# Mutations in a minibinder designed against a bacterial abasic site processing protein

The target was a bacterial abasic site processing protein. The site combined strands, loops and a helical stretch, with aromatic, polar and charged side chains.

Target sequence: MDGTCNFYRLKTDVRDYFDALAASEGTANTLSVEKDYAAPGKPGYVVRLENGQRVLSTMRWGFPTRKPRKRPAREGELPFLYDWWTNARNMQSNMWRTWLARPEQRCLMPFTRFAEPKASADRQGPGDTNWWFTAEDQPVPCFAGVWKVDHDHDRVYAFCTTEPNPLVAPKHPKAMPVILLAEDHERWLTAPADQVMDLLAPYPSQLIQVE

Starting minibinder, 67 residues: MTIVDAYVDGELLTSYESDDALEAYQAVLRVIRENNADDATVFVTDADGILWKMDYDDFVDLTEAAE

The two are predicted to dock like this:
């Protein structure tokens, strides 16, 4: 289990993205982001460069993979299964490195908070199923993401992962999303690959809160 | 271009790319078998650019179907 975070919240009112991230409306935004949360395979907002300008784009969260069935497909079933891989690191192949290598294939993934599941022993009642993490040092915090055009699903995106910081580690010891400092947003979107690798690091614990 | 990456315990065991899919499958399968890594996870990018995730048994089946 090398993944982290399969559920995060985001704002649906895009004016905050235009103001805080200096973004404008992007082209070919055919998906509706109707929910204030993102889940694997569902629509979300990202900010990417298009012709040198930050634009808001709609994409599906997760790089899809096809899996062979263990048994023959029955009538009405697809000949394969789909998984959605929301963490770019889980696809540690030349394909993951290809998108990271291209500044135009990087994106900012705005979030308001992200979740990790609580163990049953930590729950304080029905509906208390998640630890929630926030980064209150920024008006619109962002994960470091990559995106591609998928053969089946058009534009898809995923976040990079890193080791957990001391705040996250007791709740999820294997990984956390890469969160960017605001001053690093421009470098993530524009710099050559060898100048962004230091950004793939845990966000400082003192800048994250847990609920 | 077919790309085949094999992982054991989250670490890359081998990677091979070729315009000949069978060549790539066989090259990676040989390394898996030489290392007794039948618990490997194999990611295949096929010629259409579609990404597949397979366990060892599924990868053996793919390779045999291509022969």
């Amino acid at each position: 289990m090398d993944g982290t975070c399969n559920f995060y919240r985001l704002k649906t009112d895009v004016r905050d993205y235009f103001d805080a991230l200096a973004a404008s409306e992007g082209t070919a935004n055919t998906l509706s982001v109707e929910k204030d949360y993102a889940a694997p395979g569902k629509p979300g907002y990202v900010v990417r460069l298009e012709n040198g300008q930050r634009v808001l784009s709609t994409m599906r969260w997760g790089f899809p993979t096809r899996k062979p069935r263990k048994r023959p497909a029955r009538e009405g079933e697809l000949p394969f299964l789909y998984d959605w891989w929301t963490n770019a690191r889980n696809m540690q192949s030349n394909m993951w490195r290809t998108w990271l290598a291209r500044p135009e294939q990087r994106c900012l993934m705005p979030f308001t908070r992200f979740a990790e599941p609580k163990a049953s022993a930590d729950r304080q009642g029905p509906g208390d199923t998640n630890w929630w993490f926030t980064a209150e040092d920024q008006p619109v915090p962002c994960f470091a993401g990559v995106w591609k055009v998928d053969h089946d699903h058009d534009r898809v995106y995923a976040f990079c992962t890193t080791e957990p910081n001391p705040l996250v580690a007791p709740k999820h010891p294997k990984a956390m999303p890469v969160i960017l400092l605001a001053e690093d947003h421009e470098r993530w979107l524009t710099a050559p690959a060898d100048q962004v690798m230091d950004l793939l690091a845990p966000y400082p614990s003192q800048l994250i809160q847990v609920e | 271009m077919t790309i085949v990456d094999a992982y054991v315990d989250g670490e890359l065991l081998t990677s091979y790319e070729s315009d000949d899919a069978l060549e790539a499958y066989q090259a990676v399968l040989r390394v898996i078998r030489e290392n007794n890594a039948d618990d490997a996870t194999v990611f295949v990018t096929d010629a259409d650019g579609i990404l597949w995730k397979m366990d060892y048994d599924d990868f053996v089946d793919l390779t045999e179907a291509a022969e």

All structures and binding effects described here were predicted by computation, and none was measured.

In the starting model, the binder's fourth strand lay alongside the target, with Leu51 and Lys53 making backbone hydrogen bonds to target Arg66. Binder Asp55 and Asp58 formed salt bridges with target Lys70, and binder Ser15 hydrogen-bonded to target Asn94. Each mutant was built from and compared with the current lead, the best design up to that point.

## E17A

E17A raised computed binding greatly and became the current lead. On the binder's second strand, Glu17 had made no lasting target contact, whereas Ala17 rested against target Asn94. Binder Ile3 and Asp5 gained contact with target Met95, and binder Tyr7 replaced Lys53 against target Trp85. Removing a long, charged side chain may have let this face settle closer.

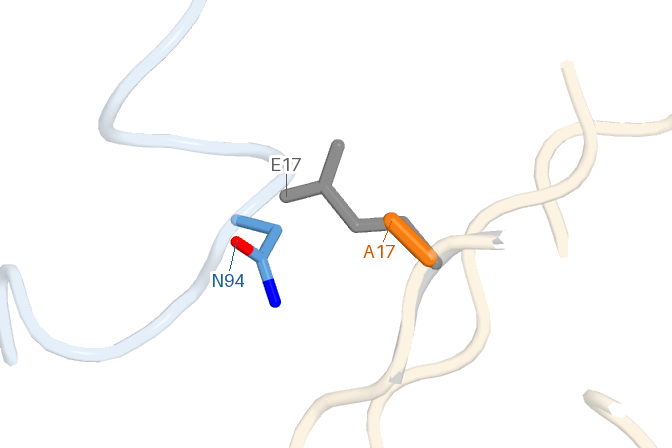
E17A near target Asn94, with the old binder laid onto the new pose; in close-ups the old side chain is gray, the new one orange and target residues blue. Each close-up shows one of several predicted models, with close polar atoms joined by dashes; a bond that most other predictions lack is treated as absent in the text.

## L12F

L12F was strongly disfavored by the calculation and was dropped. Leu12, on the second strand, had nestled against target Asn90, Gln92 and Ser93; phenylalanine lost Gln92. Binder Asp5 and Tyr7 gained hydrogen bonds, but Ile3, Ser15 and Ala17 lost contacts along target Ser93 to Met95. The rigid ring probably fitted this loop less well.

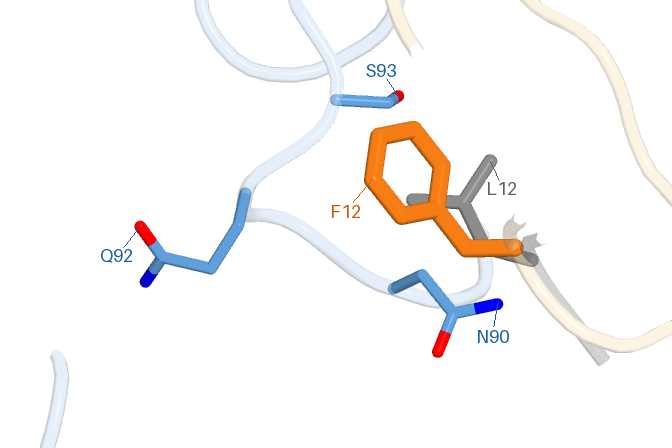
L12F beside target Asn90, Gln92 and Ser93.

## I3T

I3T was inferior by the score, so the current lead stood. Ile3, on the first strand, had leaned against target Asn94 and Met95, which threonine only grazed. The smaller, more polar residue presumably offered too little hydrocarbon to cover the methionine.

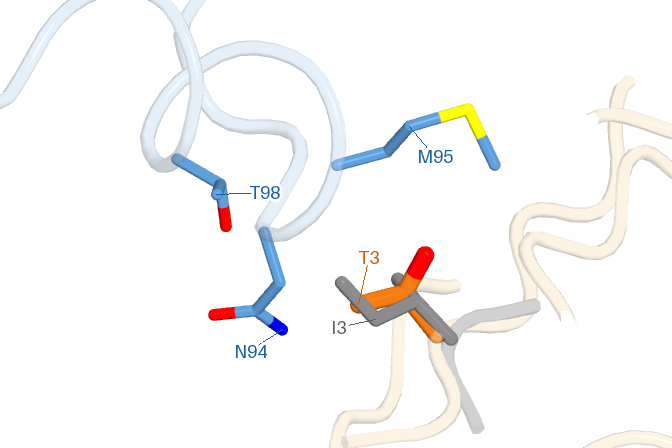
I3T with target Asn94, Met95 and Thr98.

## L12Y

Computed binding fell sharply with L12Y, which was discarded. Tyrosine kept target Gln92 and Ser93 but lost Asn90. Binder Asp5 and Tyr7 again found new hydrogen bonds, while Ile3 and Asp5 left target Met95 and Tyr7 left target Trp85. Both aromatic replacements thus disturbed neighboring contacts, suggesting that the space suited leucine's size and shape.

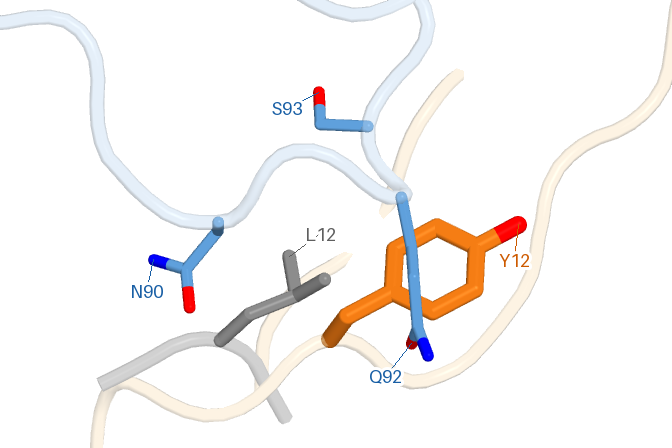
L12Y beside target Asn90, Gln92 and Ser93.

## D5W

D5W was predicted to be very harmful and was not kept. Asp5, on the first strand, had hydrogen-bonded to target Ser93 and touched Met95. The mutant could not be placed reliably on the target, so its contacts were unknown. Tryptophan plausibly both removed the hydrogen bond and crowded the interface.

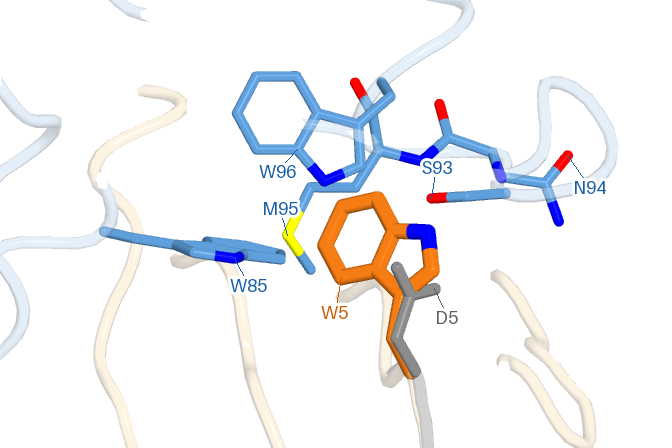
D5W laid onto the earlier design's pose, with target Trp85, Ser93, Asn94, Met95 and Trp96.

## I3Q

I3Q was expected to reduce affinity greatly and was set aside. Glutamine held no persistent contact where isoleucine had met target Asn94 and Met95, and the binder shifted. Binder Asp5 lost target Ser93 and Met95, and Lys53 replaced Tyr7 against target Trp85. Together with the threonine mutant, this suggested that a nonpolar residue here steadied the first strand.

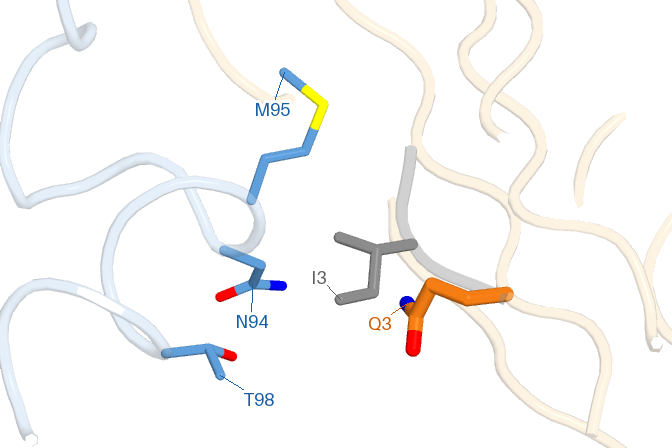
I3Q with target Asn94, Met95 and Thr98.

## L51F

The calculation heavily disfavored L51F, and leucine was retained. On the fourth strand, Leu51 had touched target Thr65, Trp85 and Met95. Phenylalanine preserved the backbone bond to target Arg66 but exchanged Trp85 for Phe63, and binder Tyr7 also lost Trp85. The larger ring may have pushed the binder away from that tryptophan.

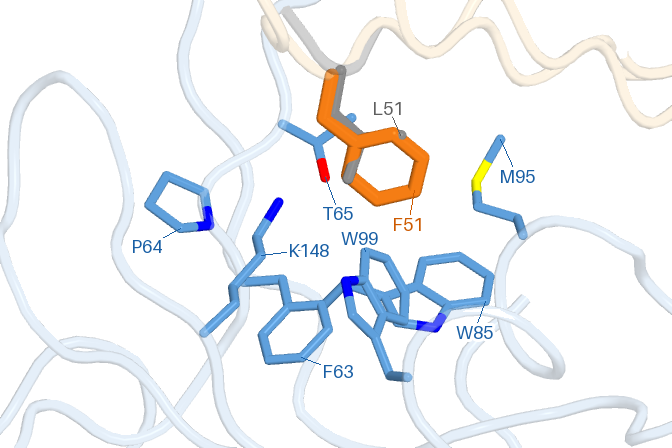
L51F among target Phe63, Pro64, Thr65, Trp85, Met95, Trp99 and Lys148.

## F43I

With F43I, computed binding went down, and the current lead was unchanged. Phe43, on the third strand, had reached target Met1, Thr65, Trp85 and Met95; isoleucine kept only Trp85 and Met95. Binder Asp5 also lost target Met95, and binder Leu51 lost Trp85. The shorter, branched side chain probably lacked the reach to fill this space.

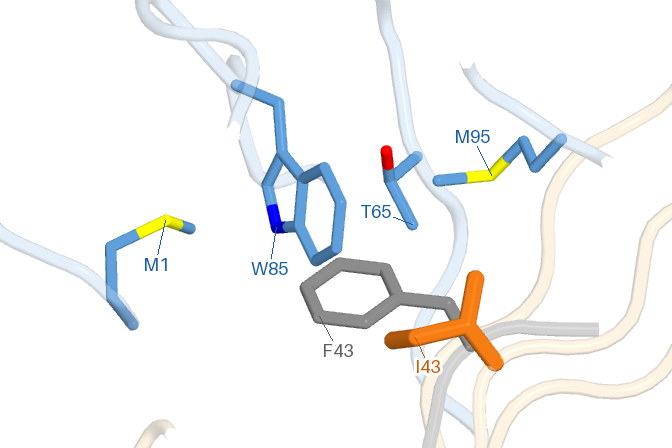
F43I with target Met1, Thr65, Trp85 and Met95.

## T45M

T45M was far superior by the score and joined E17A in the current lead. Thr45, on the third strand, had only brushed target Met95, whereas methionine extended to target Trp99. Binder Leu51 traded target Trp85 for Phe63, and binder Ser15 lost contact with target Ser93. A long, flexible, sulfur-containing side chain suits an indole ring, and burying that surface likely explained the gain.

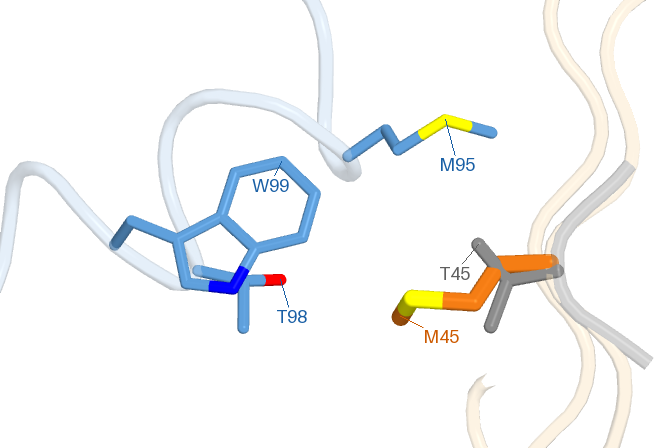
T45M near target Met95, Thr98 and Trp99.

## M45G

M45G was expected to reduce affinity severely, so methionine stayed. Glycine left no side chain to meet target Trp99, and the mutant had no dependable binding orientation. Besides removing that contact, glycine may have loosened the binder's strand.

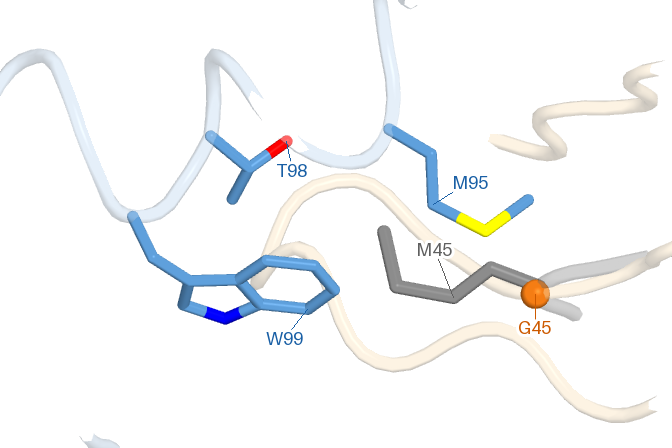
M45G laid onto the earlier design's pose, with target Met95, Thr98 and Trp99.

## I50R

I50R was predicted to be harmful and was not adopted. Like Ile50 on the fourth strand, arginine lay against target Arg66 and His151, and it added a salt bridge to target Asp152. However, it brought positive charge close to Arg66. Binder Trp52 also lost target Pro68, while binder Ser15 regained target Ser93. Repulsion may have outweighed the new ion pair.

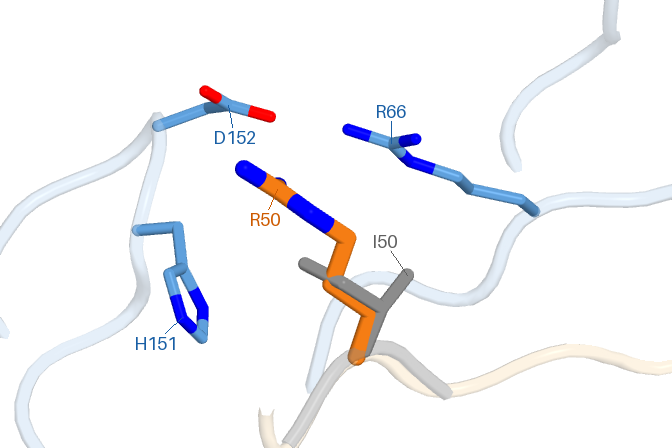
I50R beside target Arg66, His151 and Asp152.

## A47P

A47P was predicted to be harmless but brought no clear gain, and was not carried forward. Neither alanine nor proline in this binder loop engaged the target consistently, and the loop apparently tolerated proline's restricted backbone.

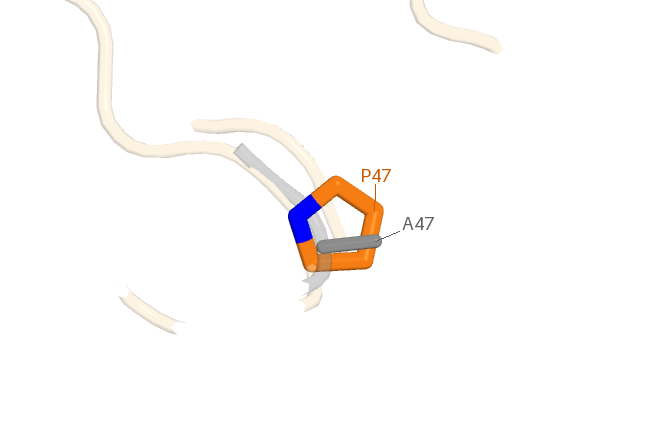
A47P, with no target residue close enough to be drawn.

## D19E

Computed binding stayed about level with D19E, leaving the current lead in place. The mutation lengthened an acidic side chain in a binder loop, and neither version found a stable partner on the target.

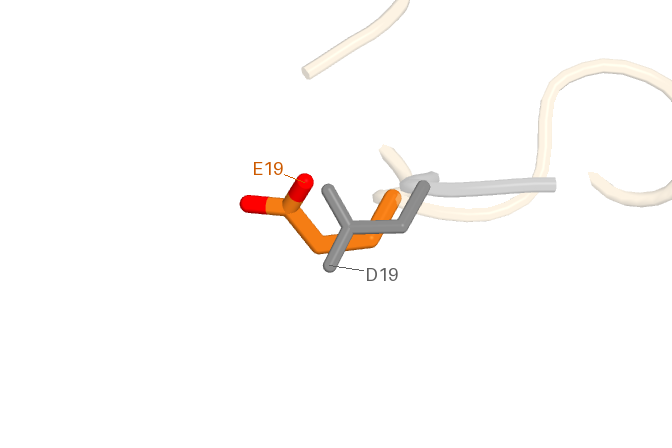
D19E, with no target residue near enough to show.

## D20S

The calculation was essentially indifferent to D20S, which was not kept. Neither aspartate nor serine at this loop position held a target contact, which probably explained why losing the charge mattered little.

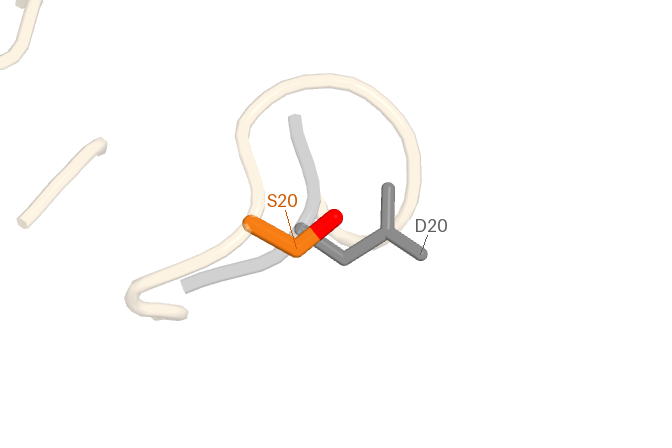
D20S, with no target residue within drawing range.

## F43M

F43M was about equal by the score, and phenylalanine remained. In the current lead, Phe43 touched target Trp85 and Met95; methionine kept these and also reached Met1 and Thr65. Binder Tyr7 traded target Arg89 for Met1, and binder Glu11 formed a salt bridge with Arg89. Methionine seemed to supply the reach that isoleucine lacked, although the added contacts gave no predicted advantage.

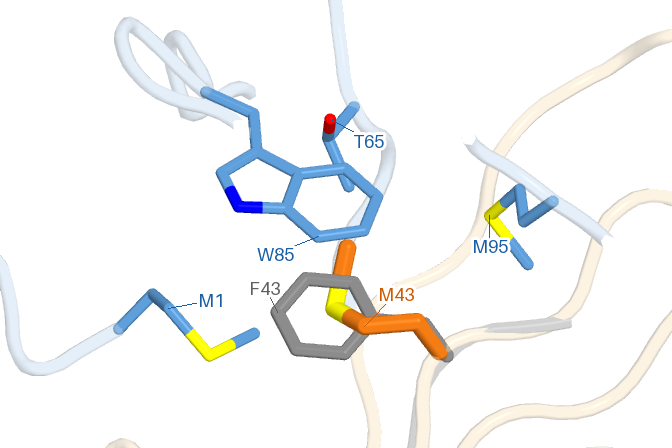
F43M with target Met1, Thr65, Trp85 and Met95.

## The final design

The best design carried E17A and T45M. It was far superior to the start by the score, and its interface was predicted with confidence. Ala17 no longer showed a steady contact with target Asn94, so its benefit may have been indirect.

Final sequence: MTIVDAYVDGELLTSYASDDALEAYQAVLRVIRENNADDATVFVMDADGILWKMDYDDFVDLTEAAE

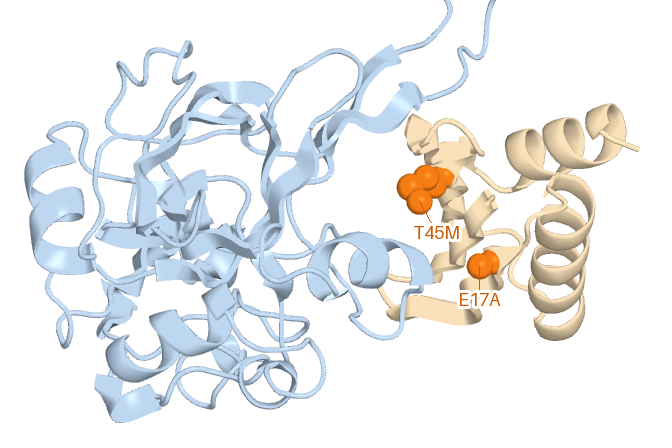
The final complex, with the target pale blue, the binder pale orange and side chains that differ from the start as orange spheres.

## What the target wanted from a binder

The predictions favored well-fitted nonpolar side chains over target Trp85, Met95 and Trp99. On the binder, these were isoleucine at position 3, phenylalanine or methionine at 43, methionine at 45 and leucine at 51. They also favored leucine at 12 against the target loop around Gln92, aspartate over tryptophan at 5 beside target Ser93, and alanine over glutamate at 17.

The fourth strand supplied backbone hydrogen bonds to target Arg66, with binder Ile50, Trp52 and Met54 covering the neighboring surface. Binder Ser15 hydrogen-bonded to target Asn94. Salt bridges joined binder Asp55 and Asp58 to target Lys70, binder Lys53 to target Asp83, and binder Asp9 to target Lys174, although these were not tested by mutation.

The calculation disfavored aromatic rings at binder positions 5, 12 and 51, polar residues at 3, shorter side chains at 43 and 45, and positive charge at 50 beside target Arg66. The loop mutations at 19, 20 and 47 made little predicted difference. Overall, the predictions favored covering the target's hydrophobic patch without crowding it, and a new hydrogen bond or salt bridge did not by itself ensure better computed binding.